# Mutational analysis of a nanobody designed against a Campylobacter barstar domain protein

The target was a barstar (barnase inhibitor) domain-containing protein from Campylobacter.

Target sequence: MKTITLNGAKMREETAAFEYLARKFGLDPDVKNLDALYDALGEINEATQINLKNRAALSALGGYADDLIAVFTDLAEENERVKFDILS

Starting nanobody, numbered sequentially rather than by an antibody scheme: EVQLVESGGGLVQPGGSLRLSCAASGFTFSKYIMSWVRQAPGKGLEWIGRISKKGSTRYNPSLQSLVTISRDNSKNTLYLQMNSLRAEDTATYYCARGGYVSISSISYWGQGTTVTVSS

Folding the sequences together gives this model.
């Protein structure tokens, strides 16, 4: 089981968020929007627990925060090897 | 060899309804999210919405009361139901593979089907 913990405080601006996510998941640096992120994370094929802490910090993204979280919710719903939990 | 072929466009009166179809071939349809996109004359591309592999939908908020997207994986077909049509809904409507929340990563498009809303 691989565990990846995401810190909402590192994702207060869109460019910073995608740079951070690319590092945490080992993604191509061309992953710079939600469509690319969804496609890249769809390739996960090992048991993976994704945790989000400091969710409140994502409010800096405005309505984009909910769209970003939805990528992980959708990923976990579509892939039985992936779990997603919001810790704080 | 990915092919997406839209049909069902035509002339419709204001307030009317229309259902568009998209026949998919050359790939495993059930393994991809699918979307609809439109382009009004002289305007840019507008993402309408997408449907997930399992049938969950998300829509452009400005259009969500107008449209319903569905799919039939056994027939490799994507559908767009449009209701209460207005003149501003006159556009070419495209079927696309992908398009989770926008058109930015879409690489495969249909040829489009034209809908004209006029009295």
């Amino acid at each position: 089981m691989k565990t990846i913990t995401l810190n909402g405080a590192k994702m207060r601006e869109e460019t910073a968020a995608f740079e951070y996510l690319a590092r945490k998941f080992g993604l191509d640096p061309d992953v710079k929007n939600l469509d690319a992120l969804y496609d890249a994370l769809g390739e996960i094929n090992e048991a993976t627990q994704i945790n989000l802490k400091n969710r409140a910090a994502l409010s800096a993204l405005g309505g984009y925060a909910d769209d970003l979280i939805a990528v992980f919710t959708d990923l976990a719903e579509e892939n039985e090897r992936v779990k997603f939990d919001i810790l704080s | 060899e990915v092919q997406l072929v839209e049909s069902g466009g035509g002339l419709v009166q204001p307030g009317g309804s229309l259902r568009l179809s998209c026949a998919a071939s050359g790939f495993t349809f059930s393994k991809y999210i699918m979307s609809w996109v439109r382009q009004a004359p002289g305007k840019g591309l507008e993402w309408i919405g997408r449907i997930s592999k399992k049938g969950s939908t998300r829509y452009n908020p400005s259009l969500q009361s107008l449209v319903t997207i569905s799919r039939d994986n056994s027939k490799n077909t994507l559908y767009l139901q449009m209701n209460s049509l207005r003149a501003e809904d006159t556009a070419t409507y495209y079927c696309a593979r992908g398009g989770y929340v926008s058109i930015s990563s879409i690489s495969y498009w249909g040829q489009g089907t034209t809908v004209t809303v006029s009295s």

All structures and changes in binding were predicted by computer, and none was measured in the laboratory.

## Trial 1: Tyr100Thr

Tyr100Thr was predicted to be strongly deleterious relative to the starting design, which served as the baseline. In the nanobody's CDR3 loop, Tyr100 had rested against target Asp35, Tyr38, Val71 and Asp74. It had also hydrogen-bonded to Asp74, to the backbone of target Ala70 and, through its own backbone, to Asp35. The threonine variant could not be placed reliably on the target, probably because so short a side chain could not span this site.

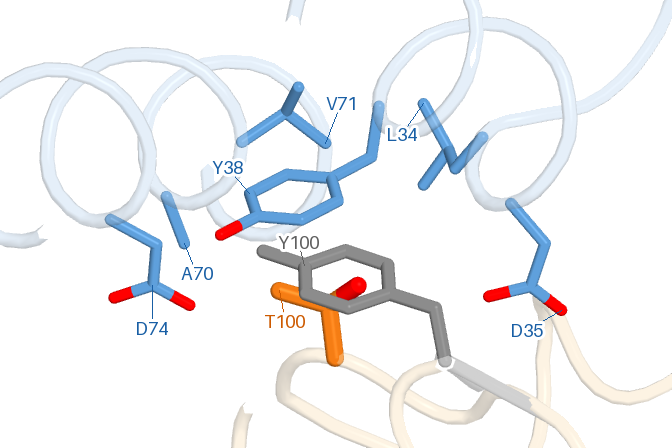
Tyr100Thr, with the old side chain in gray, the new one in orange and target residues, including Asp35, Tyr38, Val71 and Asp74, in blue. Only one of the repeated predictions is pictured each time, with dashes for its possible hydrogen bonds; some don't hold up in repeat predictions, and the text doesn't count them.

## Trial 2: Tyr100Phe

Tyr100Phe was expected to reduce affinity, and the baseline was unchanged. Phenylalanine preserved the aromatic ring but lacked the hydroxyl needed for side-chain hydrogen bonds to target Ala70 and Asp74. Again, no dependable binding orientation emerged. The penalty was smaller than with threonine, suggesting that both ring and hydroxyl contributed.

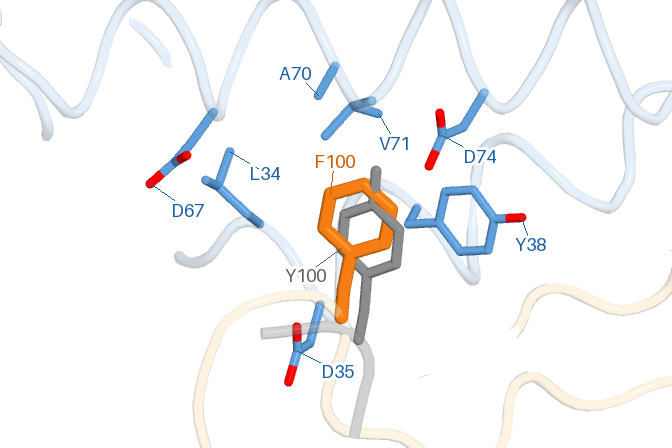
Tyr100Phe among target residues including Tyr38, Ala70, Val71 and Asp74.

## Trial 3: Ser52Leu

Ser52Leu, in CDR2, was predicted to strengthen binding and became part of the baseline. Serine had only grazed target Glu78, whereas leucine lay against both Asp74 and Glu78, about one helical turn apart. Even acidic side chains have methylene groups that a nonpolar neighbor can cover.

The nanobody also shifted. The backbones of its Lys53 and Lys54 formed hydrogen bonds to target Glu78, and its Ser56 bonded to target Glu77, while Tyr100 lost its bond to target Ala70. A better seated CDR2 may have outweighed that loss.

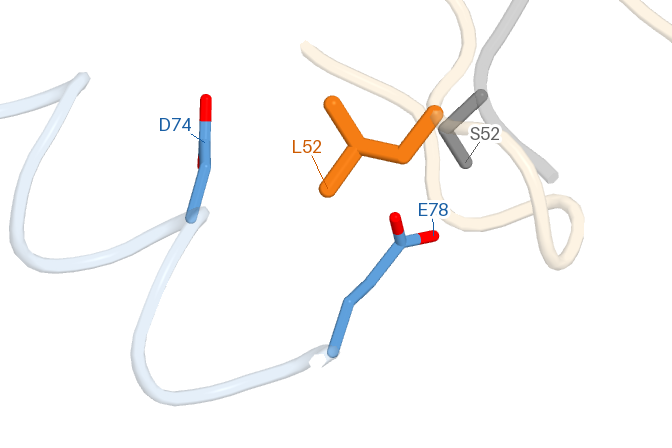
Ser52Leu beside target Asp74 and Glu78.

## Trial 4: Ser104Tyr

The CDR3 mutation Ser104Tyr was predicted to be neutral and was not retained. Neither serine nor tyrosine made a persistent contact with the target, which probably explains why the added bulk mattered little. A hydrogen bond appeared between the backbone of nanobody Gly55 and target Glu78, without evident benefit.

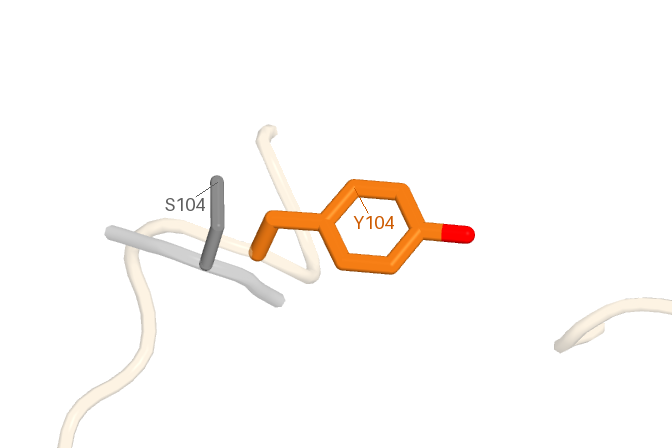
Ser104Tyr, with no target residue near enough to be drawn.

## Trial 5: Lys53Ile

The Lys53Ile variant ranked higher and became the baseline, now carrying Ser52Leu + Lys53Ile. Both residues at this CDR2 position bonded to target Glu78 through their backbone, so the local contact did not explain the gain.

A shift of the nanobody may have contributed. Its Arg58 exchanged a salt bridge with target Asp74 for one with Asp67, and its Lys54 moved a hydrogen bond from the backbone of target Glu78 to that of Glu77. Nanobody Tyr100 regained its bond to target Ala70, while Ser56 lost its bond to target Glu77.

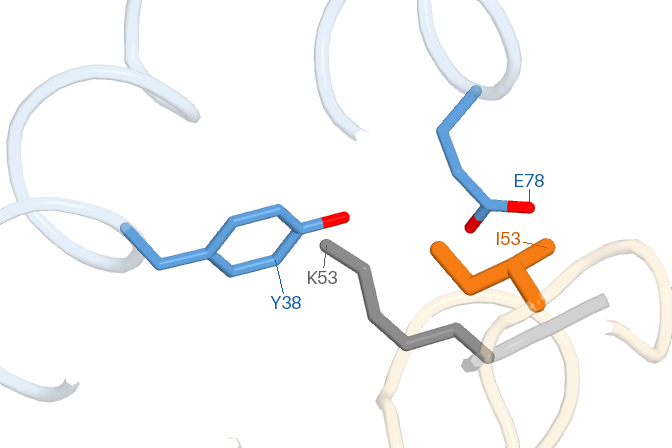
Lys53Ile with target Tyr38 and Glu78.

## Trial 6: Lys54Arg

Lys54Arg was predicted to weaken binding greatly and was discarded. The CDR2 lysine had contacted target Glu78 and hydrogen-bonded to the backbone of Glu77. Arginine kept the Glu78 contacts but bonded to that residue's backbone instead.

As the nanobody moved, its Arg58 switched from target Asp67 back to Asp74, its Tyr100 lost the bond to target Ala70, and its Val101 left target Leu34. New hydrogen bonds from nanobody Ser56 and Gly99 apparently did not compensate. Conserving the charge had not conserved the geometry.

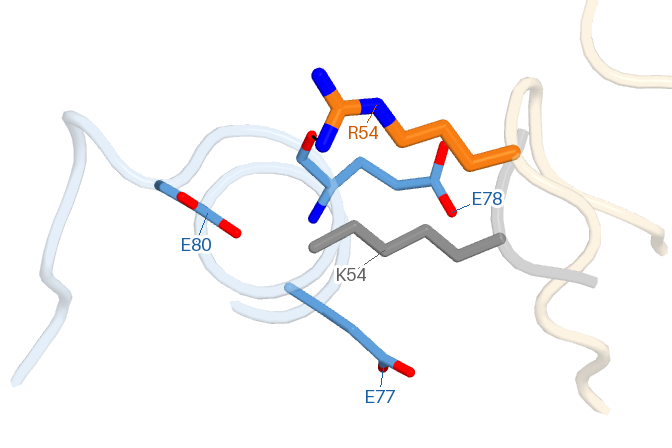
Lys54Arg near target Glu77, Glu78 and Glu80.

## Trial 7: Ile33Thr + Ile53Lys + Tyr100Gly

The combination Ile33Thr + Ile53Lys + Tyr100Gly ranked far below the baseline and was dropped. It altered the CDR1 residue that lay against target Tyr38, restored lysine at position 53 and removed the Tyr100 side chain. No reliable complex was predicted. Loss of the tyrosine was a plausible cause, given the earlier trials, but the three effects could not be separated.

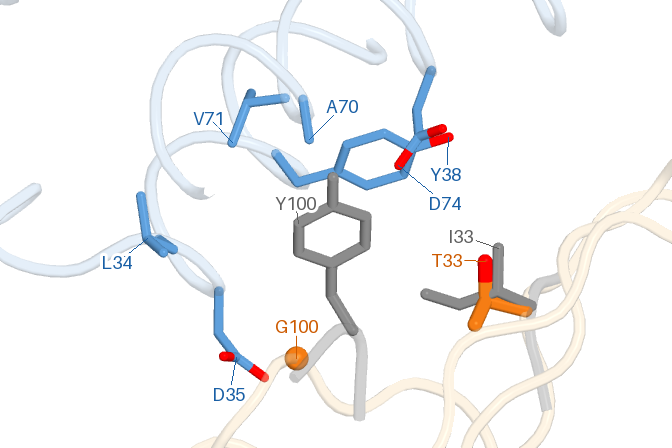
Tyr100Gly and Ile33Thr, overlaid on the baseline's pose, with target residues including Asp35, Tyr38 and Asp74.

## Trial 8: Leu52Val

Leu52Val was expected to reduce affinity sharply, so leucine stayed. Where leucine had fitted against target Asp74 and Glu78, valine only brushed these residues and Tyr38. Nanobody Ile53 and Lys54 also lost their hydrogen bonds to the target's Glu77–Glu78 segment. Valine is shorter and branches closer to the backbone, so hydrophobicity without sufficient reach seemed unable to hold CDR2 in place.

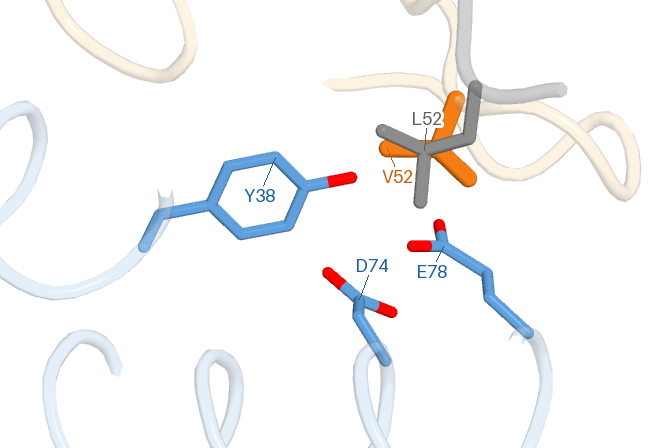
Leu52Val with target Tyr38, Asp74 and Glu78.

## Trial 9: Leu52Ala + Lys54Ile + Ser105Asn

Together, Leu52Ala + Lys54Ile + Ser105Asn were predicted to be deleterious, and none was kept. In CDR2, Ala52 scarcely reached target Glu78, Ile54 lay against target Glu77 without lysine's hydrogen bonds, and Ile53 lost its backbone bond to Glu78. In CDR3, Asn105 replaced serine's marginal contacts with packing against target Asp35 and Ala36 and a hydrogen bond to Asp39. The CDR2 losses probably outweighed these additions, although no mutation was isolated.

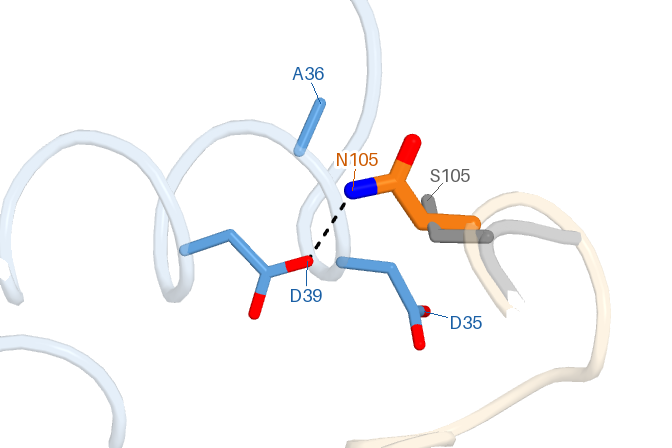
Ser105Asn beside target Asp35, Ala36 and Asp39.

## Trial 10: Ser102Gly

With Ser102Gly, the design ranked lower, and the baseline stood. This CDR3 serine had hydrogen-bonded to target Asp35 through both backbone and hydroxyl, and glycine kept only the backbone bond. Nanobody Ser104 gained bonds to target Asn33 and Asp35, and nanobody Ser105 settled against Asp35. These apparently did not make up for the missing hydroxyl, or perhaps for glycine's greater flexibility.

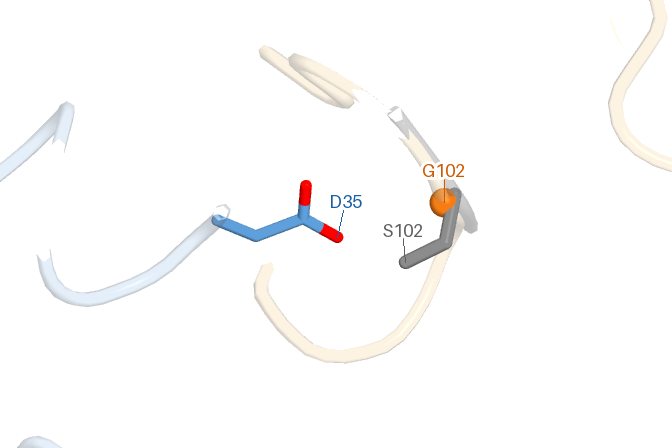
Ser102Gly next to target Asp35.

## Trial 11: Ile33Pro

Ile33Pro, in CDR1, was predicted to weaken binding and was not adopted. Proline still lay against target Tyr38, but the nanobody shifted. Its residues 54 to 56 gained hydrogen bonds to target Glu78, while its Lys54, Arg58 and Tyr100 lost their links to target Glu77, Asp67 and Ala70, respectively. Proline's constrained ring may have preserved the local contact at the expense of the wider fit.

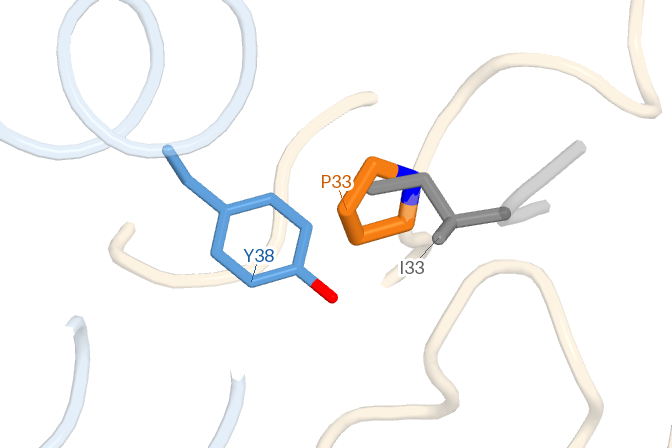
Ile33Pro next to target Tyr38.

## Trial 12: Tyr100Ile

For Tyr100Ile, the predicted effect was strongly deleterious, and tyrosine was retained. Isoleucine touched the same target side chains, plus Leu34, but could not make tyrosine's hydrogen bonds to Ala70 and Asp74. Nanobody Val101 and Ser102 lost their backbone bonds to target Asp35, although Gly99 gained one, amid other rearrangements. Nonpolar contact alone therefore seemed insufficient, and tyrosine's shape may also have helped align the adjoining backbone.

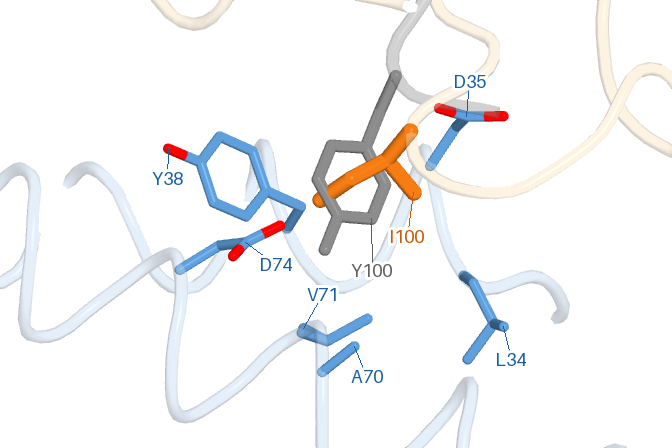
Tyr100Ile among target Leu34, Asp35, Tyr38, Ala70, Val71 and Asp74.

## Trial 13: Leu52Thr

Leu52Thr ranked far lower than the baseline and was set aside. Threonine formed a hydrogen bond to target Glu78 but gave up leucine's packing against Asp74 and Glu78. As with the similarly shaped valine, nanobody Ile53 and Lys54 lost their hydrogen bonds to the target. The parallel suggested that reach and shape mattered more here than polarity.

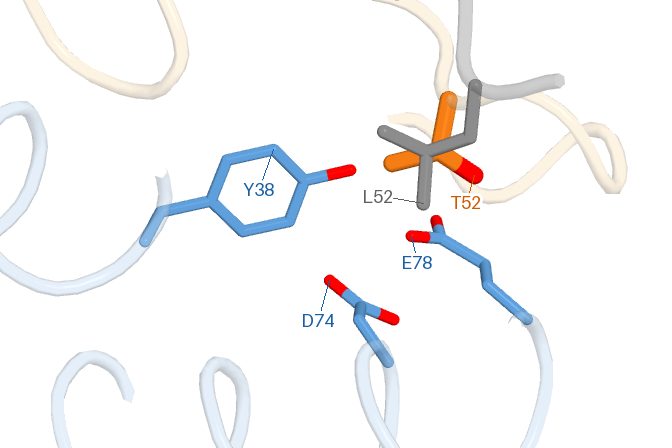
Leu52Thr with target Tyr38, Asp74 and Glu78.

## Trial 14: Lys54Leu + Tyr100Leu + Val101Tyr

Lys54Leu + Tyr100Leu + Val101Tyr was expected to reduce affinity greatly, leaving the baseline in place. Leu54 lacked lysine's bond to target Glu77, and the packing of Leu100 was confined to target Tyr38. Tyr101 took up part of the former role of Tyr100, hydrogen-bonding to target Asp74 and the backbones of Ala70 and Val71. However, nanobody residues 101 and 102 lost their bonds to target Asp35. A tyrosine one position along did not rescue this combination, though the penalty could not be assigned to any one mutation.

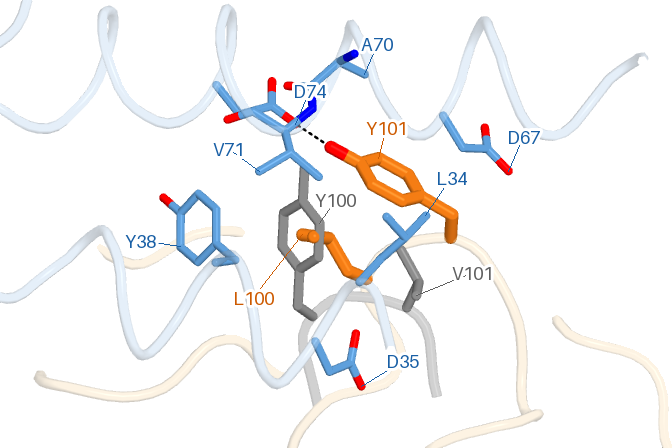
Tyr100Leu and Val101Tyr with target residues including Asp35, Tyr38, Ala70, Val71 and Asp74.

## Trial 15: Ile53Lys + Ser104Tyr + Ser107Asp

Ile53Lys + Ser104Tyr + Ser107Asp was predicted to be beneficial, and all three entered the baseline. The restored Lys53 kept its backbone bond to target Glu78 and also packed against that residue. Tyr104 lay against target Asn33 and Asp35, which serine had only skimmed, and nanobody Ser105 gained packing and hydrogen bonds with Asp35. Position 107 made no lasting contact before or after.

Fuller enclosure of Asp35 was a plausible source of the gain. Yet Ser104Tyr alone had been neutral on an earlier baseline, and lysine at position 53 had ranked below isoleucine, so the benefit could be credited only to the combination.

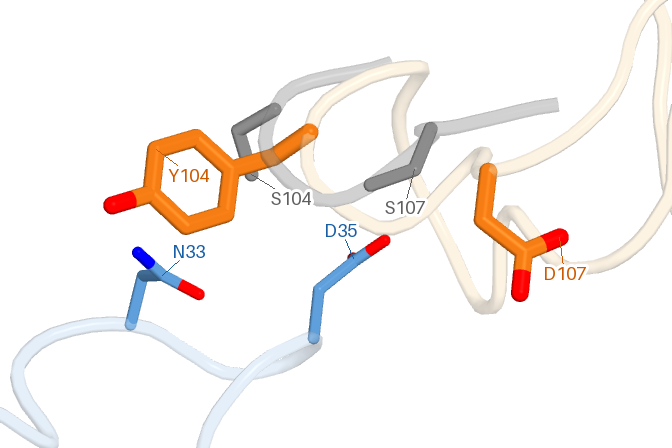
Ser104Tyr and Ser107Asp with target Asn33 and Asp35.

## Trial 16: Ile33Val + Lys54Leu + Tyr100Leu

Ile33Val + Lys54Leu + Tyr100Leu was predicted to weaken binding severely and was not carried forward. The mutations affected contacts in all three loops: CDR1 with target Tyr38, CDR2 with Glu78, and CDR3 with the surface between Asp35 and Asp74. The complex was too uncertain for new contacts to be interpreted, but the result agreed with every other replacement of Tyr100.

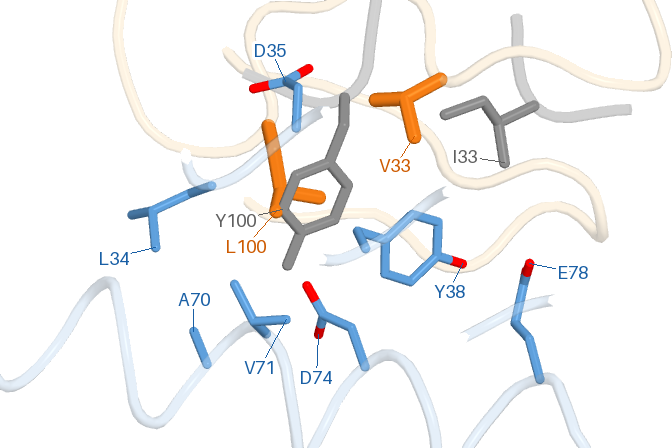
Tyr100Leu and Ile33Val with target residues including Asp35, Tyr38, Val71 and Asp74.

## The resulting design and the target's preferences

The best design overall came from trial 15 and ranked far higher than the start. Because position 53 had returned to lysine, its net mutations were Ser52Leu + Ser104Tyr + Ser107Asp.

Final sequence: EVQLVESGGGLVQPGGSLRLSCAASGFTFSKYIMSWVRQAPGKGLEWIGRILKKGSTRYNPSLQSLVTISRDNSKNTLYLQMNSLRAEDTATYYCARGGYVSIYSIDYWGQGTTVTVSS

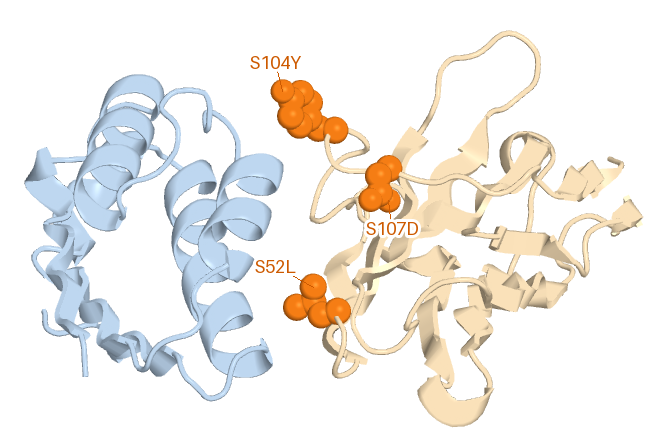
The final complex, with the target in pale blue, the nanobody in pale orange and side chains that differ from the start as orange spheres.

The predictions favored a binder that gripped two acidic, helical stretches of the target. Nanobody Tyr100 bridged them, with its ring against target Tyr38 and Val71 and its hydroxyl bonded to Asp74. The backbone of nanobody residues 100 to 102 and the small hydroxyl side chains of Ser102 and Ser105 supplied hydrogen bonds to target Asp35, flanked by packing from nanobody Val101 and Tyr104.

In CDR2, the predictions favored leucine at position 52, long enough to reach target Asp74 and Glu78, and lysine over arginine at 54, while both lysine and isoleucine appeared in improved designs at 53. Nanobody Arg50 and Arg58 formed salt bridges with target Asp74 and Asp67, although neither was varied. In CDR1, isoleucine at 33 covered target Tyr38.

The changes to avoid, by these predictions, were replacing Tyr100, placing short branched residues at 52, and introducing arginine at 54, proline at 33 or glycine at 102. New contacts elsewhere generally failed to compensate when the hydrogen bonds around target Asp35 or Glu78 were disrupted.